Mutating a nanobody against a UBX domain-containing protein

We began with a 120-residue nanobody, the binder, set against a vertebrate UBX domain-containing protein, the target. Every structure and outcome here came from a computer prediction, and none from a laboratory measurement.

The target sequence was: SQRDAQEKEIAEQAKREQLKQEKQQEKEALMASLAESLPPEPAAEGAEAPVTRLRVRTPQGEFLERRFLVSQPLRALITFVASRGFAQRDFKLLTTFPRRDLSVLDPDKSFEELKLFPQETLFLEARN

The starting design was: QVQLQESGGGLVQPGGSLRLSCAASGSTSGIYVLGWYRQAPGKQREQVATIRNDGSTYYADSVKGRFTISRDNAKNTVYLQMNSLKPEDTAVYYCNALYFGGSGFLKDSWGQGTQVTVSS

Computed backbone of the complex, before any changes:
Amino acid sequence: SQRDAQEKEIAEQAKREQLKQEKQQEKEALMASLAESLPPEPAAEGAEAPVTRLRVRTPQGEFLERRFLVSQPLRALITFVASRGFAQRDFKLLTTFPRRDLSVLDPDKSFEELKLFPQETLFLEARN
Amino acid sequence: QVQLQESGGGLVQPGGSLRLSCAASGSTSGIYVLGWYRQAPGKQREQVATIRNDGSTYYADSVKGRFTISRDNAKNTVYLQMNSLKPEDTAVYYCNALYFGGSGFLKDSWGQGTQVTVSS
Repeated sequence: SQRDAQEKEIAEQAKREQLKQEKQQEKEALMASLAESLPPEPAAEGAEAPVTRLRVRTPQGEFLERRFLVSQPLRALITFVASRGFAQRDFKLLTTFPRRDLSVLDPDKSFEELKLFPQETLFLEARN
Repeated sequence: QVQLQESGGGLVQPGGSLRLSCAASGSTSGIYVLGWYRQAPGKQREQVATIRNDGSTYYADSVKGRFTISRDNAKNTVYLQMNSLKPEDTAVYYCNALYFGGSGFLKDSWGQGTQVTVSS
């Protein structure tokens, strides 16, 4: 009957909305977990080891900025930008000179090895 | 330091065209990227199109095939040709320059914005 068809459509729409909300909650939980996994941010002054200040330009035209020890691995930066909603599967992370896609490099290399110090500006670019 | 001034915005019917201009002045030799962003009411600002100093371009998927970014280095001016305009293109369009400010950082400058309204 027409009434049964309408009830089925409403139930399907409600199910889709529930799945959408569940997916968003899972994304937010992952971002929070990634943020908690970051090493402590070193102090701007008086750090006991050399520090790099990294800025990441977002597609919205904002800057994400965080300090890291130069001995820390690239994975820490990848984790940082992912914790802000820029997952590596969705975004490339690029340097300026030379222009390199950091997401194809070994994430266990340090910022010192990659010459990303004492400060650097990087770009997020959506993958095609 | 770089100063930017946009022009060319206005009211246009769906399917129409507009050409935005952004004149850069000041220390323009260090400009690395010029581009356009837009922000509709209640939405986050989004990148529309950029052009780098090597001439390479980027376009958001929502504007590919309809918008073209170009620049005239002699005039220090970047243009956005907007064709086949849709109501969802309605926004304030901002010019942005990323330029070398020393110390391994790029700095940016923003224009004040120009309103584009696509409405019947």

Residues are numbered sequentially along each chain, without an antibody scheme. The binder's CDR3 lay across the target's strands, with F105 against target R53, R55, Q119 and E120, L106 against T121, and L98 against F123. Binder N96 and D108 both engaged target R57. The binder's framework met the target from P59 to G61, while Y32 in CDR1 and R52 in CDR2 faced the target loop carrying T96, F97 and R99.

A script chose the mutations, always in the binder, and each trial was built on and compared with the best design so far, our working design.

Trial 1. We started in CDR3 with G104Q and F105L. The glycine had grazed target Q119, and the phenylalanine had rested against R53, R55, Q119 and E120. When the pair was introduced, predicted binding was greatly weakened. The variant had no reliable placement on the target. Leucine may have been a poor substitute for a flat ring beside arginines, but the two mutations could not be separated.

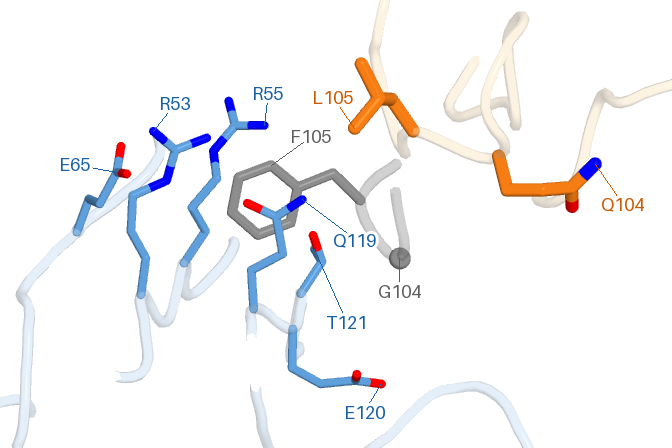
Binder mutations G104Q and F105L near target R53, R55, Q119 and E120, with old side chains gray, new ones orange and target residues blue. These views use one predicted model apiece and draw its polar contacts as dashes; only those that persist from model to model count as bonds in the text.

Trial 2. N96H replaced a CDR3 asparagine that had hydrogen-bonded to target R57. This variant was dropped, with far worse predicted binding. Its position on the target was uncertain. Histidine can also accept a hydrogen bond, so its greater bulk and different geometry were the likely trouble.

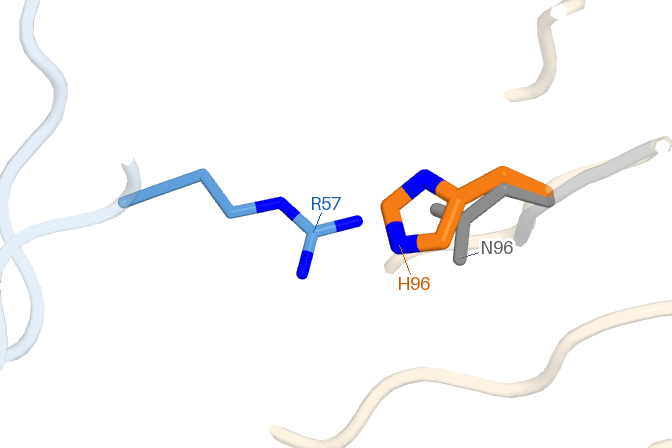
Binder mutation N96H and target R57.

Trial 3. R52W changed a CDR2 arginine that had lain against target R99, positive charge beside positive charge. Taken on its own, it appeared to favor binding in the model, and it entered the working design. The tryptophan touched target T96 and F123 as well as R99. It probably helped both by removing a repulsion and by supplying a broad ring, a good partner for arginine and phenylalanine alike.

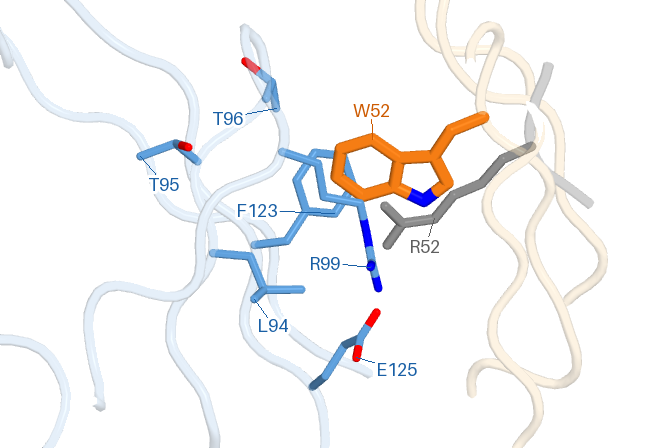
Binder mutation R52W among target L94, T96, R99 and F123.

Trial 4. Next came Y32S in CDR1, where the tyrosine had touched target T96 and F97 and hydrogen-bonded to the T96 backbone. Following this mutation, the complex showed severely impaired predicted binding. No dependable pose emerged. Serine may simply have been too short to cover F97.

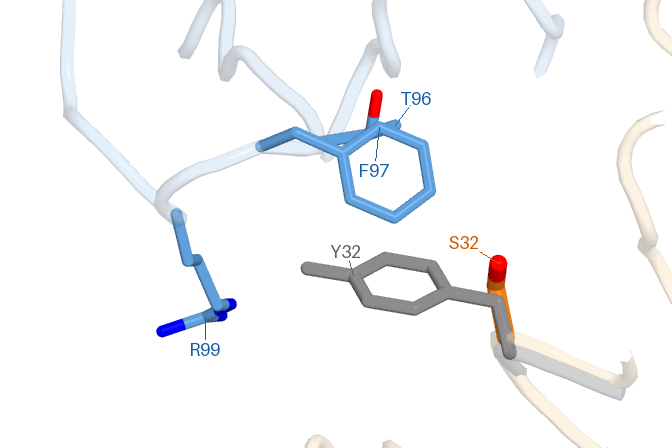
Binder mutation Y32S beside target T96, F97 and R99.

Trial 5. We combined S56D in CDR2 with G104R in CDR3. The serine had only brushed target R99, and the glycine Q119. With both introduced, predicted binding improved, and both were carried forward. D56 formed a salt bridge with target R99, and R104 formed another with target E120. Each placed an opposite charge beside a charged target residue, a plausible source of the gain, though their separate shares were unknown.

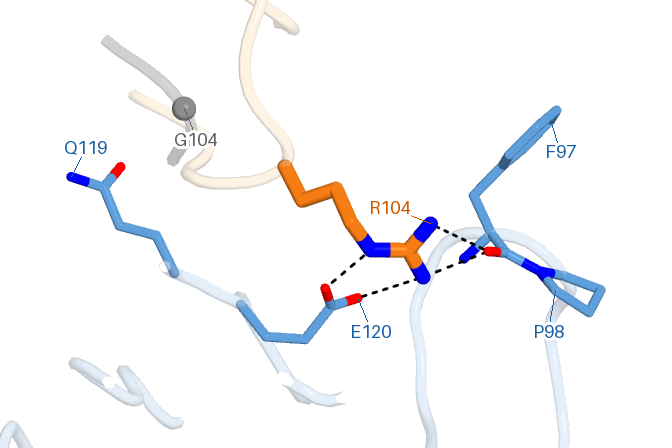
Binder mutation G104R near target F97, Q119 and E120.

Trial 6. Y32Q and F105M were made together. Y32 had held target T96 and F97, and F105 had lain against R53, R55, E65 and Q119. The variant was set aside, as it was predicted to bind far worse. The binder adopted a different pose, with Q32 hydrogen-bonding to target R57 and touching F123, and M105 just reaching E125. Losing aromatic rings in two separate loops may have left too little to hold the original arrangement.

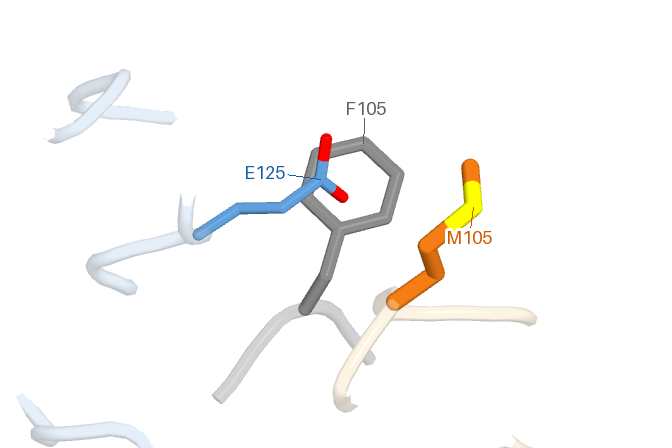
Binder mutation F105M and target E125.

Trial 7. Y58N and F105H altered the CDR2 tyrosine beside target E125 and the phenylalanine over R53, R55, E65 and Q119. Taken together, they appeared to disfavor binding strongly in the prediction. The model could not settle on a placement. Both substitutions traded a large aromatic surface for something smaller and more polar, and either could have been responsible.

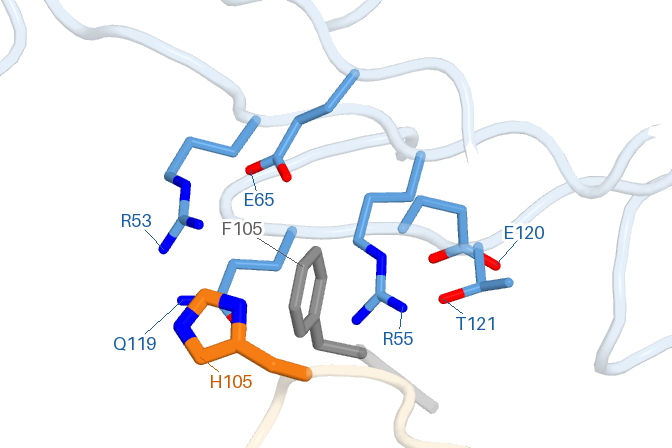
Binder mutation F105H near target R53, R55, E65 and Q119.

Trial 8. Here the mutations were D56T and L106F. D56 had made the salt bridge to target R99, while L106 had touched T121 and F123 and formed backbone hydrogen bonds with R55 and T121. Afterwards the complex showed much poorer computed binding, with no trustworthy pose. Threonine gave up the negative charge, and phenylalanine may have crowded a closely fitted stretch of backbone.

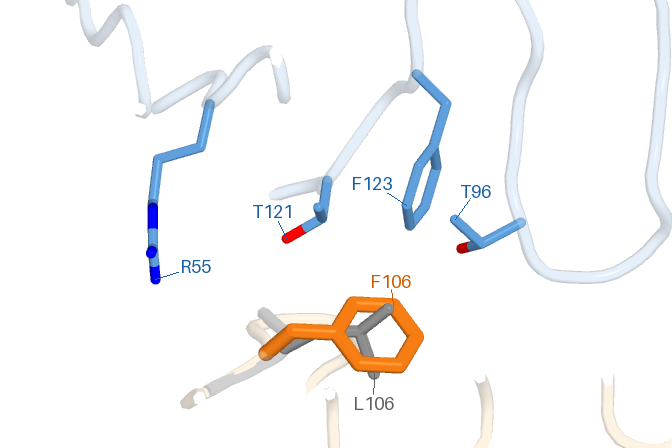
Binder mutation L106F among target R55, T96, T121 and F123.

Trial 9. We tried Y32Q alone, replacing the tyrosine that had contacted target T96 and F97. Predicted binding was left essentially unchanged, and the working design kept its tyrosine. Glutamine still touched F97 but lost the hydrogen bond to T96, while binder R45 gained a salt bridge with target E62. Set beside the serine result, this suggested that reaching F97 mattered more than having a ring.

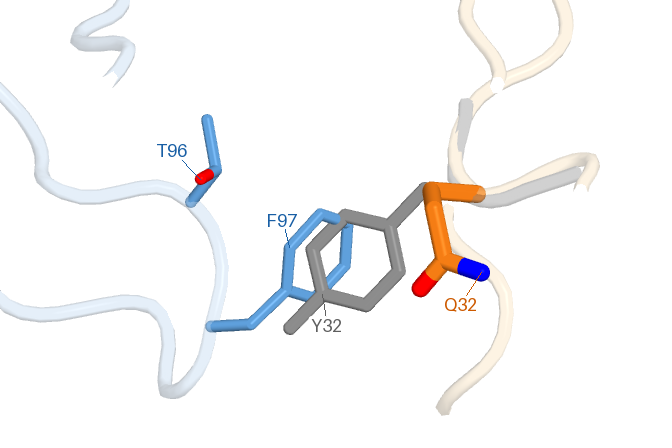
Binder mutation Y32Q beside target T96 and F97.

Trial 10. R104K and D108N changed charged residues in CDR3. R104 had paired with target E120, and D108 had paired with R57 and touched F63. We dropped this variant, whose predicted binding was far worse. It could not be positioned reliably. Lysine kept the positive charge whereas asparagine lost the negative one, which made D108N the more obvious suspect, though lysine also lacks arginine's broad hydrogen-bonding tip.

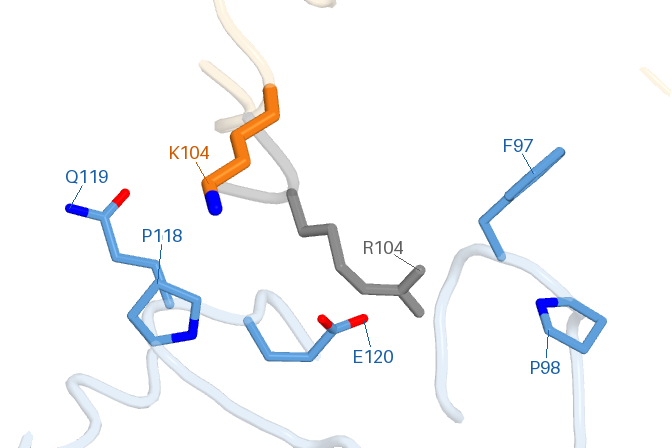
Binder mutation R104K near target F97, Q119 and E120.

Trial 11. S103G was paired with D108N. The serine had made only glancing contact with target Q119, and the aspartate had formed the salt bridge to R57. Together they appeared highly unfavorable for modelled binding, and the pose was again uncertain. Sharing D108N with the previous trial pointed toward the lost charge, although glycine could also have loosened the loop.

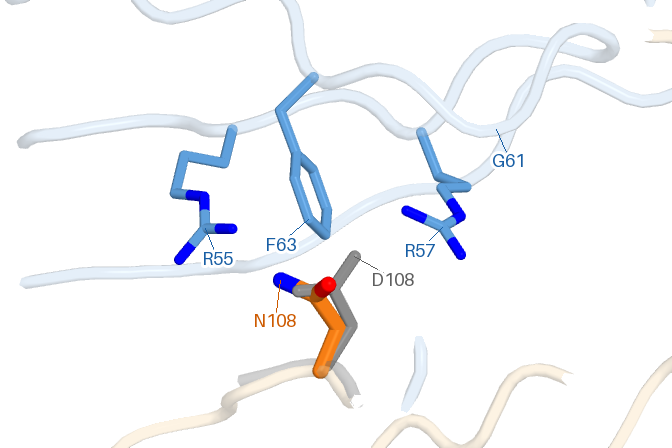
Binder mutation D108N near target R55, R57 and F63.

Trial 12. Y32Q was now combined with F105Y, changing the residues that had met target T96 and F97, and R53, R55, E65 and Q119, respectively. Following these mutations, predicted binding was badly impaired. The binder shifted much as in trial 6, with Q32 at target R57 and F123, and Y105 skimming E125. Since Y32Q alone had been neutral, the added hydroxyl at 105 seemed poorly tolerated, at least in this combination.

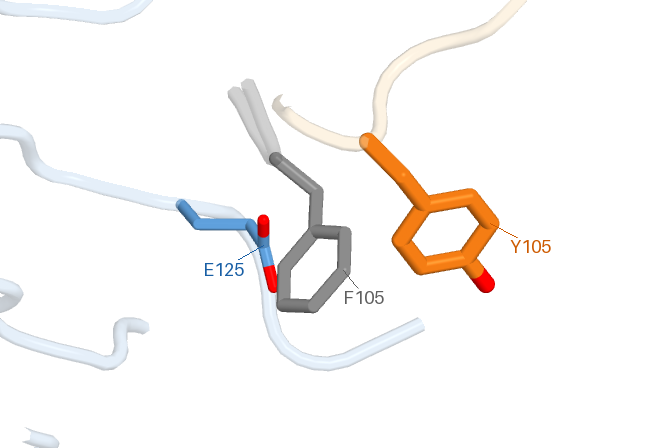
Binder mutation F105Y and target E125.

Trial 13. W52R restored the original arginine, and L106P accompanied it. The tryptophan had lain against target R99 and F123, and the leucine had been bonded through its backbone to R55 and T121. When these were introduced, predicted binding weakened sharply, leaving no credible pose. The reversal presumably brought back the repulsion with R99, and proline, which lacks a backbone NH, may have disturbed the pairing with the target strands.

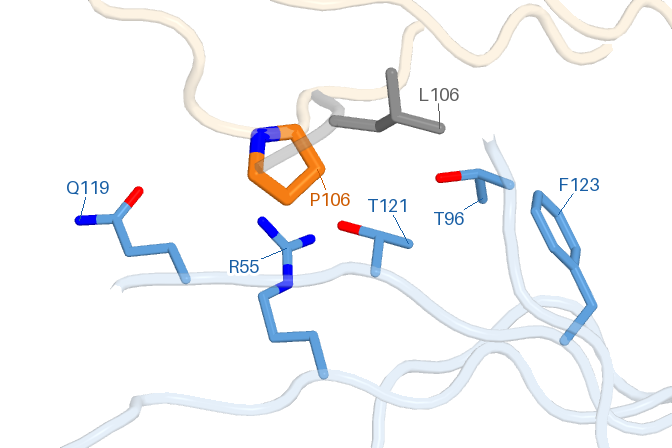
Binder mutation L106P near target R55, T121 and F123.

Trial 14. We made F105M by itself, at the ring that had covered target R53, R55, E65 and Q119. The variant was predicted to bind worse and was not kept. Methionine still reached R53, R55 and Q119 but no longer E65. A flexible chain probably covered this surface less well than a ring. The loss was milder than in trial 6, suggesting that Y32Q, neutral alone, had been costly once position 105 was also changed.

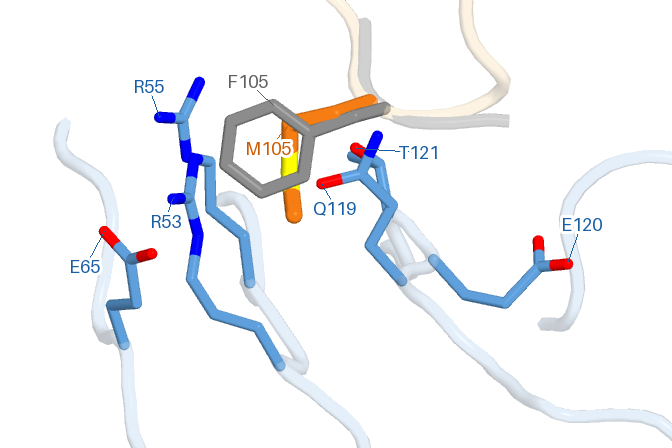
Binder mutation F105M among target R53, R55, E65 and Q119.

Trial 15. L106Y and D108V replaced the leucine beside target T121 and F123 and the aspartate paired with R57. Taken as a pair, they appeared to disfavor predicted binding heavily. No convincing placement was found. Tyrosine may have been too bulky and valine could not form the salt bridge, but neither effect was isolated.

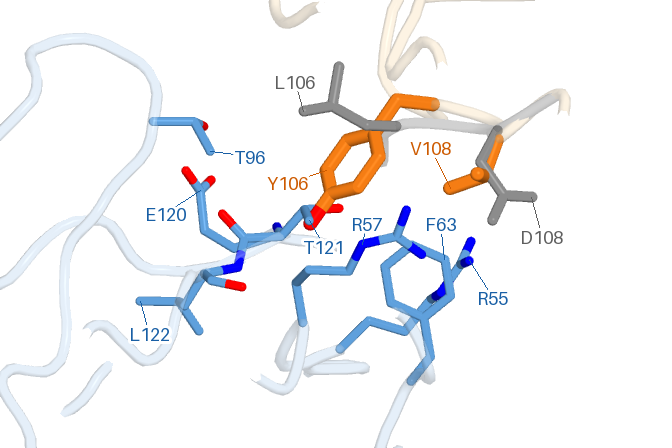
Binder mutations L106Y and D108V near target R55, R57, F63 and T121.

Trial 16. Y32Q was joined by F100I in CDR3. Y32 had contacted target T96 and F97, whereas F100 had made no consistent contact. Following these mutations, the complex showed improved predicted binding, and both entered the working design. Q32 and I100 each touched target F97. Elsewhere, binder Q47 gained contact with target F123, W52 with L94, and Y58 with A126. Given the neutral result for Y32Q, isoleucine's hydrophobic fit against F97 likely contributed, though F100I was never tested alone.

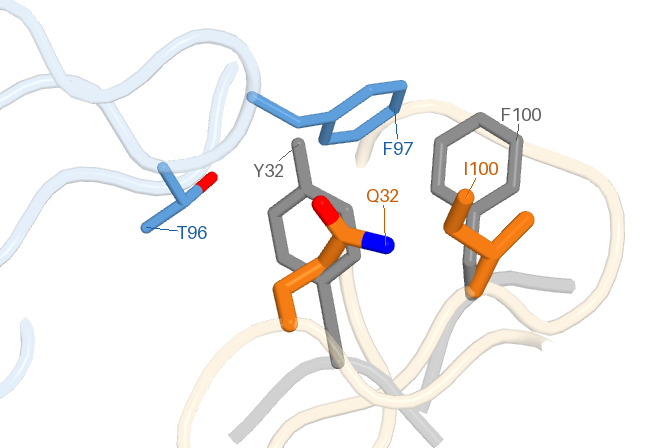
Binder mutations Y32Q and F100I beside target T96 and F97.

Trial 17. F105I and L106P changed neighboring residues. F105 had covered target R53, R55, E65, Q119 and E120, and L106 had touched T96, F97 and T121, with backbone bonds to R55 and T121. With both introduced, predicted binding was much weakened, and we kept neither. I105 reached only Q119. P106 retained the backbone bond to R55 and still touched T121, but lost the bond to it. Binder Q47, Y58 and R104 also lost contacts, suggesting that the disturbance spread beyond the mutated pair.

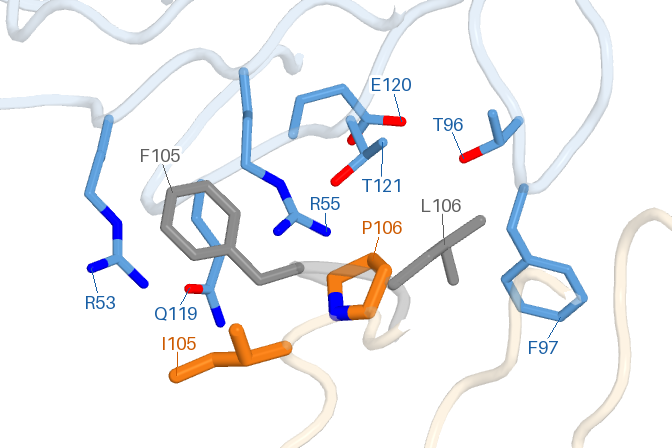
Binder mutations F105I and L106P near target R53, R55, F97, Q119 and T121.

Trial 18. We made Q32F and R104G. Q32 had touched target F97, while R104 had formed a salt bridge with E120 and hydrogen bonds with F97 and T121. This variant was dropped, with far worse predicted binding. F32 touched T96 and F97, but G104 merely grazed Q119, and binder V33, I100 and F105 lost contact with target F123, F97 and E120, respectively. Because F32 sat much as tyrosine once had, removing the arginine was the likelier cause.

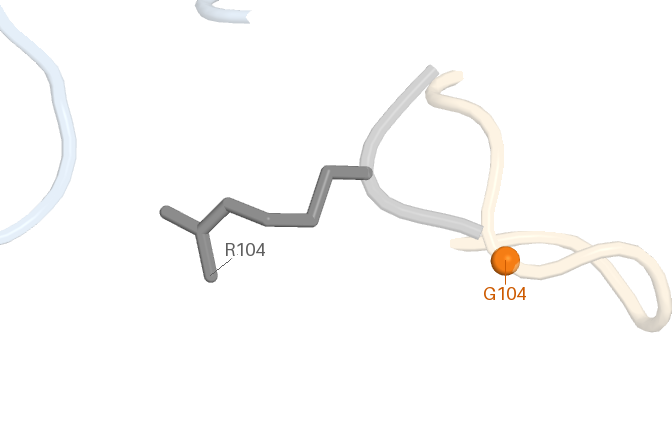
Close-up of binder mutation R104G.

The best design overall came from trial 16 and carried Y32Q, R52W, S56D, F100I and G104R. It was predicted to bind far better than the starting design, with a confidently modelled interface.

Its sequence was: QVQLQESGGGLVQPGGSLRLSCAASGSTSGIQVLGWYRQAPGKQREQVATIWNDGDTYYADSVKGRFTISRDNAKNTVYLQMNSLKPEDTAVYYCNALYIGGSRFLKDSWGQGTQVTVSS

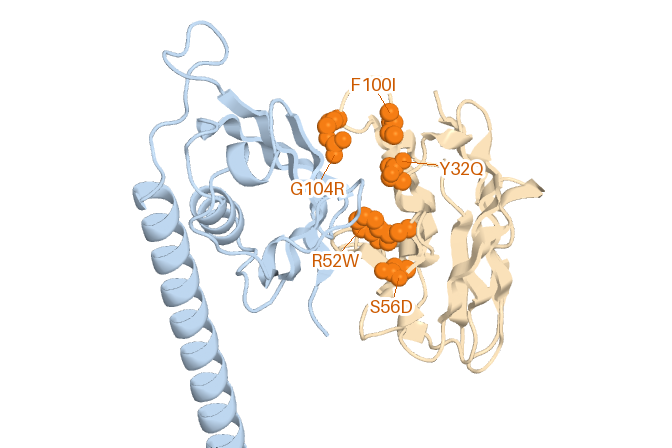
The final complex, with the target pale blue, the binder pale orange and side chains that differ from the start as orange spheres.

So what did this target want from a binder? The predictions favored a CDR3 fitted closely to its strands, with phenylalanine at 105 over target R53 and R55, leucine at 106 bonded through its backbone to R55 and T121, and arginine at 104 paired with E120. Target R57 was best served by asparagine at binder position 96 and aspartate at 108. Around target R99, the favored residues were tryptophan at 52 and aspartate at 56, and around F97, isoleucine at 100 with a side chain at 32 long enough to reach it. The framework contacts near target P59 to E62 were never mutated, so their importance went untested.

The predictions argued against arginine at 52, serine at 32, histidine at 96 and methionine at 105. Other replacements at 105, a ring or proline at 106, and loss of charge at 56, 104 or 108 also fared poorly, but only in paired mutations, so those warnings were less certain.